The target is Nucleic acid binding OB-fold tRNA/helicase-type, from Methanohalobium.

Target sequence: MAFSLALISYSLFSIDDESGYVVGNVTAVNEKGDKFAVTIEDAEGYYEDEIGNQAGFGVENFTIVETEIVMGKKLKVTYTEIDGKVSAIRIEKYGN

Starting nanobody, numbered sequentially rather than by an antibody scheme: QVQLVESGGGLVQPGGSLRLSCAASGFTISTYRMGWYRQAPGKQRELVARFLKGGSINYADSVKGRFTISGDNAKNTVYLQMNSLKPEDTAVYYCNAYKPDRRRLFYIINYWGQGTQVTVSS

Structure prediction before any mutation:
């Protein structure tokens, strides 16, 4: 059903507007648990030229978190960007 | 002050051509990833054409062979030549410049133009 409970008016450049994904191992998580970083192993979108660099993501109320975000774990992070700020839409375990 | 200004949109018959321009100010286009996106009513914004690292170009499958992105560094301007236009190409076309912000890990430096309307109508 509608897993985004956001107001209709912001959907034009909204949370549903996926900007890409990044695959990589977690290298940092803040104390609050609402920000984390990975080293980029594979990417589509804004980070596709950034293999080996870090990408940081905010975890928001709309973020679908399907796996724990812990140091060293390899994740696939689907993200959106609004006004420069990068936020996770979905966080999944990558591979096995 | 950073600005991207699109021009060249308009109303055109199917089979016609348009050339869009994106004049950039406040930064040098060669230091950013430049591209064109479009958004039709009720649809998500989609890639049309984007410069990649190493000089290759990523075109959407729907525009390959009909559209050409190009740049003129001396004029700090990016272009989109659109040929063989179809009603399905009707959208607002946006110029975009981006790069990941190496100083602010949770941010992209990401600039968008105001958009220019392209209408292909029978």
């Amino acid at each position: 059903m509608a897993f985004s409970l956001a107001l209709i008016s912001y959907s034009l450049f909204s949370i549903d507007d996926e900007s890409g994904y990044v695959v990589g191992n977690v290298t940092a998580v803040n104390e609050k648990g609402d920000k984390f970083a990975v080293t980029i192993e594979d990417a589509e979108g804004y980070y596709e030229d950034e293999i080996g660099n870090q990408a940081g993501f905010g975890v928001e109320n709309f973020t679908i978190v399907e796996t724990e975000i812990v140091m060293g774990k390899k994740l696939k992070v689907t993200y959106t960007e609004i006004d420069g700020k990068v936020s996770a839409i979905r966080i999944e375990k990558y591979g096995n | 002050q950073v600005q991207l200004v699109e021009s060249g949109g308009g109303l055109v018959q199917p089979g016609g051509s348009l050339r869009l321009s994106c004049a950039a100010s406040g930064f040098t286009i060669s230091t950013y990833r430049m591209g064109w996106y479009r958004q039709a009513p009720g649809k998500q914004r989609e890639l049309v054409a984007r410069f990649l690292k190493g000089g290759s170009i990523n075109y959407a499958d729907s525009v390959k062979g009909r559209f050409t992105i190009s740049g003129d560094n001396a004029k700090n301007t990016v272009y989109l030549q659109m040929n063989s236009l179809k009603p399905e190409d009707t959208a607002v076309y946006y110029c975009n410049a981006y790069k990941p912000d190496r100083r602010r890990l949770f941010y992209i430096i990401n600039y968008w133009g105001q958009g220019t309307q392209v209408t292909v109508s029978s």

The structures and binding effects described here come from a prediction model, so they are presumably reasonable guesses, but none is measured.

## Round 1: Y107S

What happens when Y107, in the binder's CDR3 loop, shrinks to serine?

Prediction: Predicted affinity is lower. The tyrosine rests against target G84 and K85, whereas serine only grazes target G84 and V86. A salt bridge appears between binder R102 and target E50, but apparently cannot make up for the lost packing. The starting design remains the baseline.

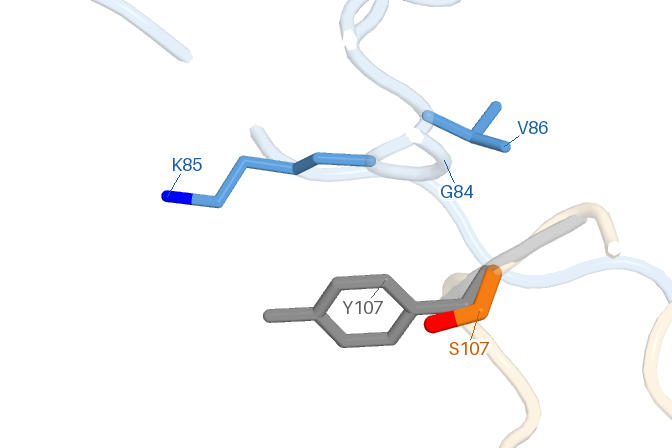
Y107S, with the old side chain in gray, the new one in orange, and target G84, K85 and V86 in blue. Here and below, any dashes link polar atoms that lie close in one sampled model; the text follows the consensus of the predictions, so the two can differ.

## Round 2: F106P

How does proline fare in place of the neighboring CDR3 phenylalanine?

Prediction: Much lower affinity is predicted, and F106 stays. Proline keeps the contacts with target K35, G56 and F57 and the backbone hydrogen bond to V86, and even adds K85. However, binder L105 loses target Q54, and binder I108 loses target Y47. Proline's constrained backbone may distort how this stretch lies against the target's strands.

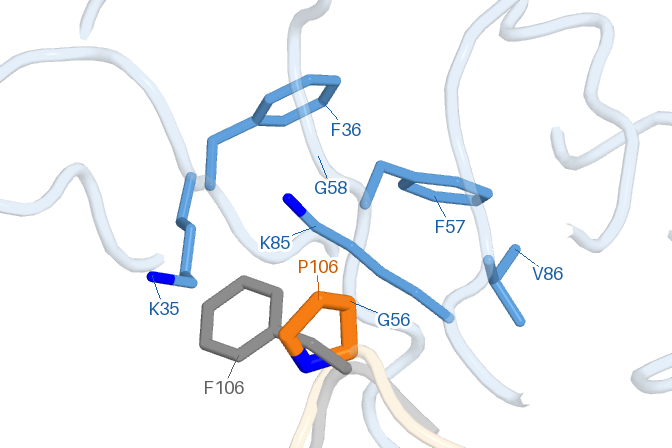
F106P beside target K35, G56, F57, K85 and V86.

## Round 3: P100G

What does exchanging the CDR3 proline at position 100 for glycine do?

Prediction: The mutation lowers predicted affinity and is dropped. Proline sits against Y47 and E50 in a target loop, while glycine, with no side chain, makes no lasting contact. Binder I108 also loses target Y47. Lost packing and a looser backbone could both contribute.

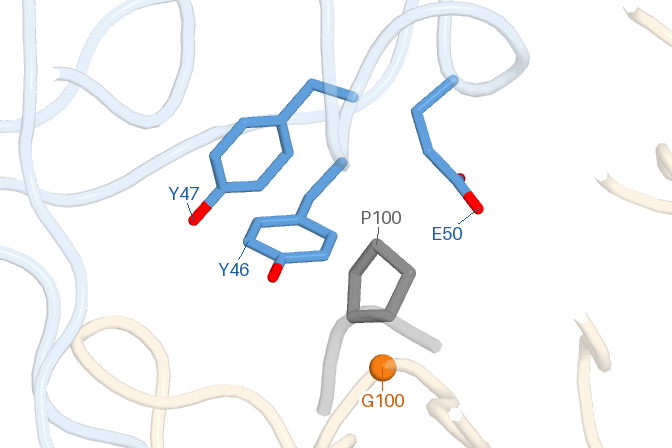
P100G with target Y46, Y47 and E50.

## Round 4: F106W

What if binder position 106 carries the larger rings of tryptophan?

Prediction: Predicted affinity is about the same. Tryptophan meets target K35, G56 and F57 as phenylalanine does, and keeps the backbone bond to V86. Its extra bulk finds no new partner, and binder L105 stops packing against target A55 and G56. The baseline keeps F106.

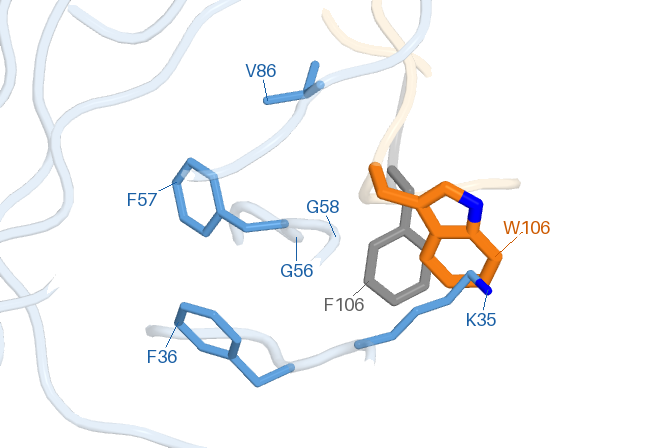
F106W near target K35, G56, F57 and V86.

## Round 5: R50K

Does it matter whether the positive residue at binder position 50, in CDR2, is arginine or lysine?

Prediction: With lysine, predicted affinity is higher. Both residues form a salt bridge with target E48, but binder R33 in CDR1 and K53 in CDR2 now gain salt bridges to target E50. The slimmer lysine may let these neighbors settle against the acidic loop. R50K joins the baseline.

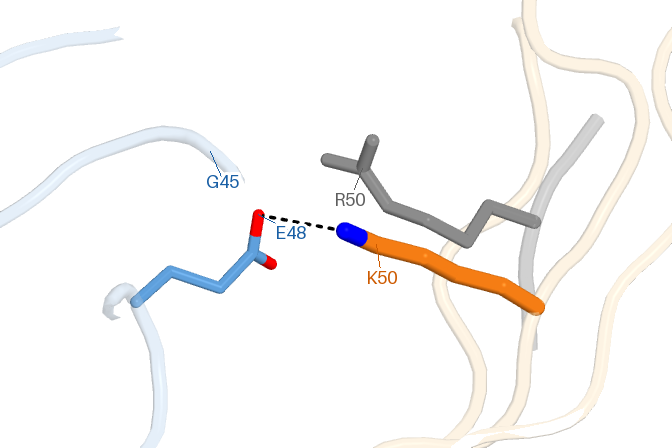
R50K beside target G45 and E48.

## Round 6: P100Y

How does the design respond to tyrosine in place of binder P100?

Prediction: Affinity is predicted to be higher. Tyrosine preserves the packing against target Y47 and E50, reaches N53, and hydrogen-bonds to the backbone of Q54. Binder L105 trades its packing against target A55 and G56 for a backbone bond to G56, and binder R33 loses its bridge to target E50. The ring's reach from the target's loop to its strand plausibly outweighs those losses. The baseline becomes R50K/P100Y.

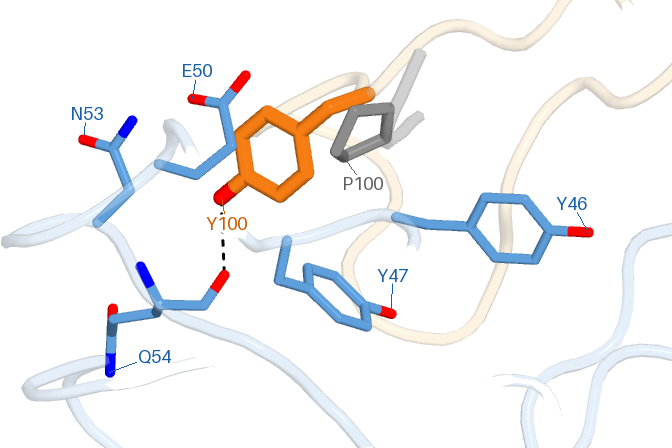
P100Y among target Y47, E50, N53 and Q54.

## Round 7: F106Y

What comes of adding a hydroxyl to the ring of binder F106?

Prediction: Predicted affinity is essentially unchanged, so F106 remains. Tyrosine touches the same target residues, K35, G56 and F57, and the backbone bond to V86 persists. Together with the tryptophan result, this suggests that the site accepts various aromatic rings and has little use for a hydroxyl.

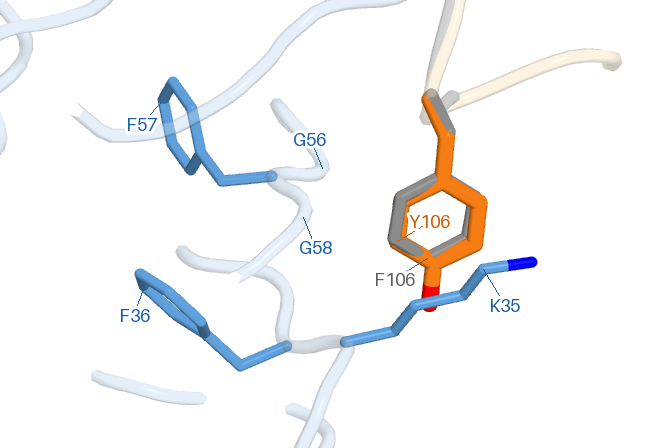
F106Y with target K35, G56 and F57.

## Round 8: Y98E

What if glutamate replaces the CDR3 tyrosine at position 98?

Prediction: This gives far lower predicted affinity, and Y98 is kept. Either residue lies against target Y46, but with glutamate, binder N110 loses its hydrogen bond and packing there, and binder K53 loses its bond to the backbone of target D49. Binder R33 and K99 gain hydrogen bonds to target Y46, and R33 a bridge to target E50. These probably cannot offset removing a ring and bringing negative charge near an acidic loop.

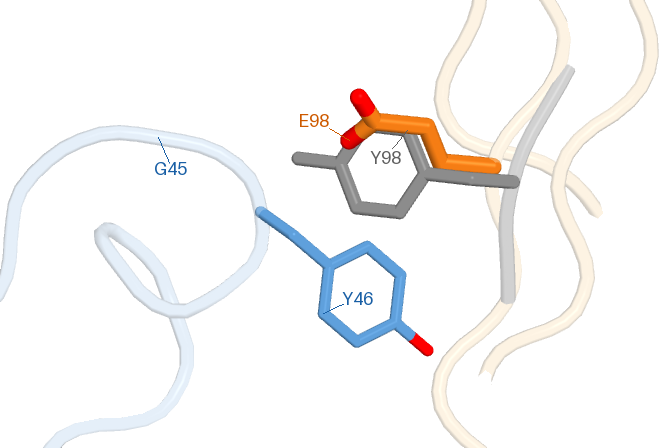
Y98E next to target G45 and Y46.

## Round 9: K50E

What is the effect of reversing the charge at binder position 50?

Prediction: Lower affinity is expected. In the current baseline, lysine packs against target E48, forms a salt bridge with it, and hydrogen-bonds to the backbone of target G45. Glutamate instead puts a negative charge close to E48, which likely repels it, and binder N58 loses its hydrogen bond to E48. Lysine stays.

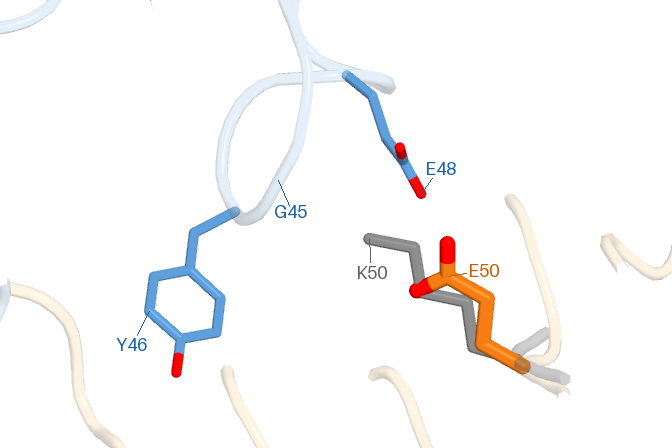
K50E near target G45, Y46 and E48.

## Round 10: N58K

How does lysine compare with asparagine at CDR2 position 58?

Prediction: The two are about level in predicted affinity. Asparagine's hydrogen bond to target E48 gives way to salt bridges with target E44 and E48. The cost of ordering a flexible lysine and stripping away its water may cancel the added attraction. The baseline retains N58.

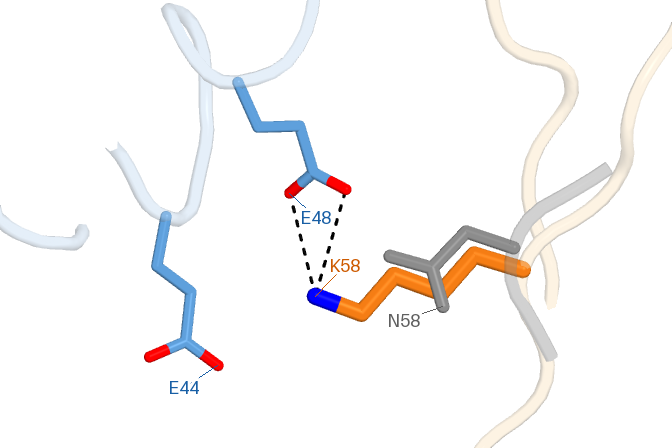
N58K with target E44 and E48.

## Round 11: Y98L

Can leucine, hydrophobic but not aromatic, stand in for binder Y98?

Prediction: Predicted affinity comes out lower, so tyrosine remains. Leucine still touches target Y46, but binder R33 loses its bridge to target D49, and binder K50 loses its bond to target G45 and its packing against E48. New contacts link binder R33 to the target's G45 backbone and binder Y37 to target E18. Both replacements of Y98 disturb other contacts, suggesting that tyrosine helps position the target loop.

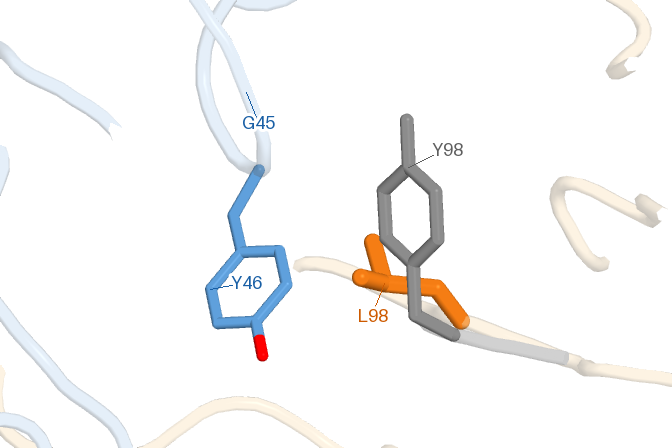
Y98L beside target G45 and Y46.

## Round 12: Y107I

What happens with a branched isoleucine in place of binder Y107?

Prediction: Predicted affinity is much lower, and the mutation is set aside. The packing against target G84 and K85 disappears, and isoleucine finds no stable partner. As with serine, the ring's reach seems to be missing, although the contacts do not explain why isoleucine costs so much.

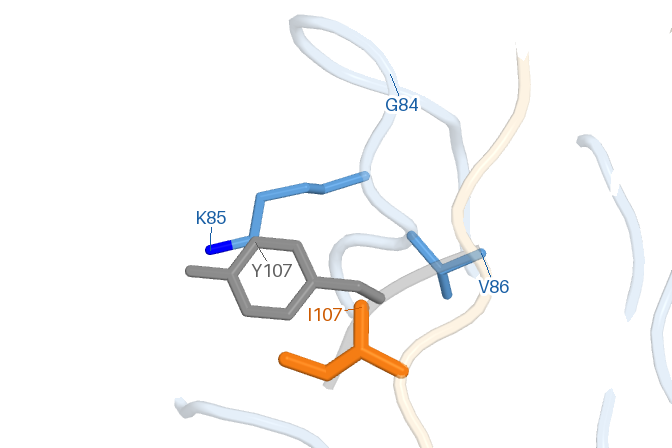
Y107I near target G84, K85 and V86.

## Round 13: N58Y

What does a tyrosine do at binder position 58?

Prediction: It leaves predicted affinity lower. The hydrogen bond from asparagine to target E48 is lost, and tyrosine makes no consistent contact with the target. Since lysine is tolerated here, the position appears to need a polar group placed where it can meet E48. N58 is retained.

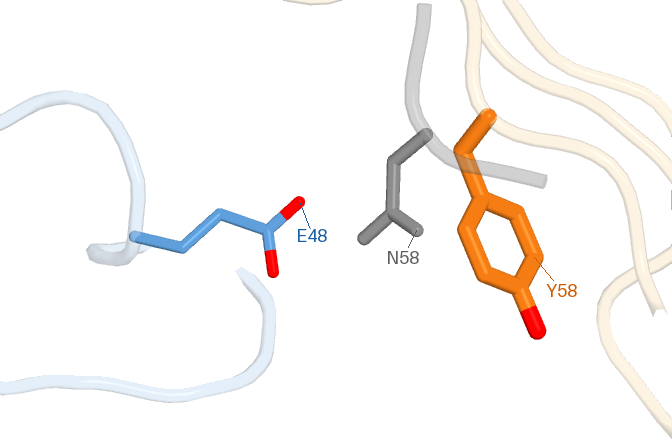
N58Y with target E48.

## Round 14: K50Y

How does tyrosine fare as a replacement for binder K50?

Prediction: Far lower affinity is predicted. Tyrosine hydrogen-bonds to target E48, but gives up lysine's salt bridge and packing there, along with the bond to the target's G45 backbone. A rigid, neutral ring probably suits this spot in neither charge nor shape. The baseline is unchanged.

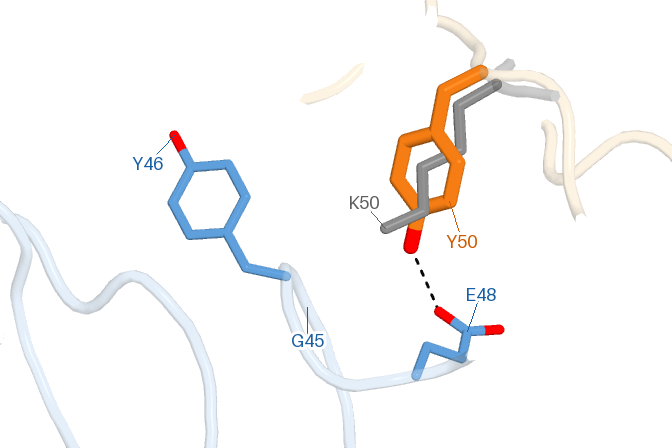
K50Y beside target G45, Y46 and E48.

## Round 15: K50N

What about a smaller polar residue, asparagine, at binder position 50?

Prediction: Predicted affinity is lower than with lysine, which stays. Asparagine offers only a hydrogen bond to target E48, and binder N58 loses its own bond to that residue. A short, neutral amide seems unable to replace a salt bridge or to reach target G45.

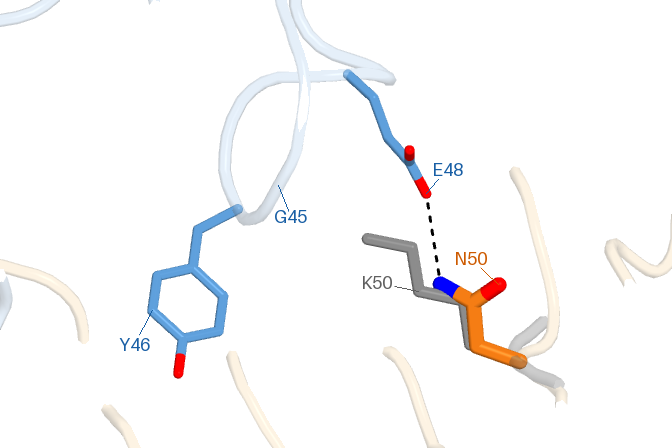
K50N near target G45, Y46 and E48.

## Round 16: K53Y

What follows when the CDR2 lysine at position 53 becomes tyrosine?

Prediction: The result is lower predicted affinity. Tyrosine still lies against target D49 and bonds to it through the binder's backbone, but lysine's bond to the D49 backbone and its bridge to target E50 are gone. Binder R102 picks up target E50 and N53, while binder Y100 loses N53. Positive charge appears useful at this particular position, and K53 is kept.

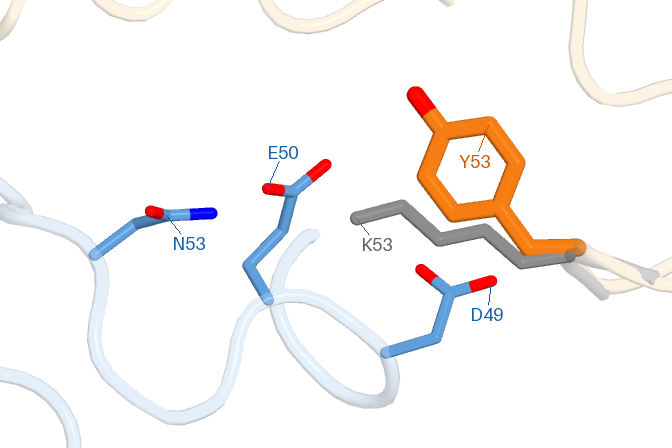
K53Y with target D49, E50 and N53.

## Round 17: K50R

With Y100 now in the binder, what does returning position 50 to arginine do?

Prediction: Arginine has the lower predicted affinity, in agreement with round 5. It keeps the salt bridge to target E48 and touches G45, but lacks lysine's hydrogen bond to the G45 backbone and its packing against E48. Shape thus seems to matter alongside charge, and lysine remains.

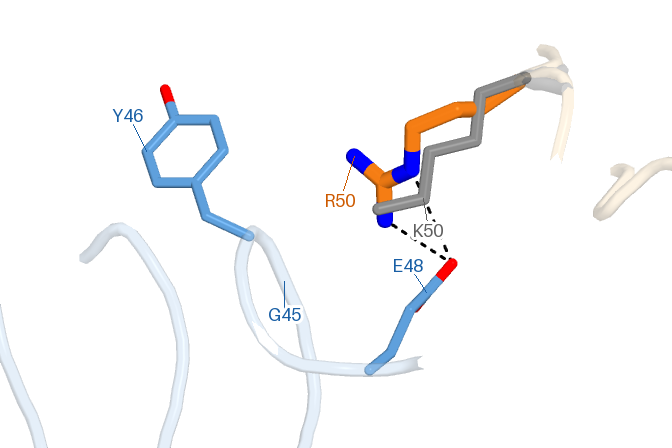
K50R next to target G45, Y46 and E48.

## Round 18: K50S

What if binder K50 is shortened to serine?

Prediction: Affinity is predicted to be lower, so the baseline stands. Serine only brushes target E48, with no salt bridge and no bond to target G45. It presumably lacks both the length and the charge to engage this loop.

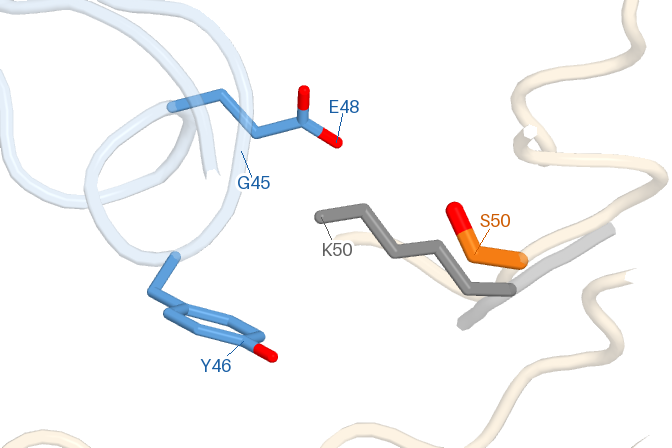
K50S beside target G45, Y46 and E48.

## The final design

The best design overall is R50K/P100Y. Its predicted affinity is much higher than that of the starting nanobody, and its interface is modelled with confidence.

Final sequence: QVQLVESGGGLVQPGGSLRLSCAASGFTISTYRMGWYRQAPGKQRELVAKFLKGGSINYADSVKGRFTISGDNAKNTVYLQMNSLKPEDTAVYYCNAYKYDRRRLFYIINYWGQGTQVTVSS

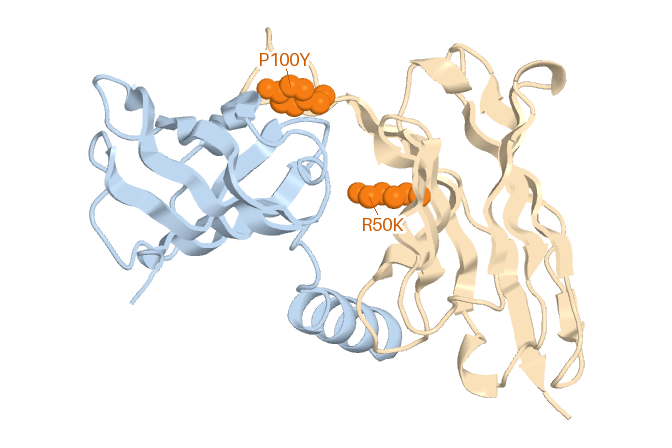
The whole final complex, with the target in pale blue, the binder in pale orange, and the side chains changed by R50K/P100Y as orange spheres.

## What this target wants from a binder

Opposite the target's acidic E48, D49 and E50, the predictions favor well-placed positive side chains: binder K50, R33 and K53, respectively. At binder position 50, lysine is preferred to every alternative tried, including arginine. Binder L52 packs against the same loop, and position 58 accepts asparagine or lysine to reach target E48.

In CDR3, the predictions favor aromatic rings. Binder Y98 meets target Y46, binder Y100 spans target Y47, E50, N53 and Q54, and binder Y107 covers target G84 and K85. At binder position 106, phenylalanine, tyrosine and tryptophan serve about equally. Backbone hydrogen bonds tie binder L105, F106 and I108 to target G56, V86 and G84, while binder N110 bonds to target Y46 and E81. The roles of binder R33, L52, L105, I108 and N110 rest on modelled contacts alone, since none is mutated.

The predictions argue most strongly against glutamate at binder position 98, proline at 106, isoleucine at 107 and tyrosine at 50. They also disfavor acidic or short neutral residues at 50, tyrosine at 53 or 58, leucine at 98, glycine at 100 and serine at 107.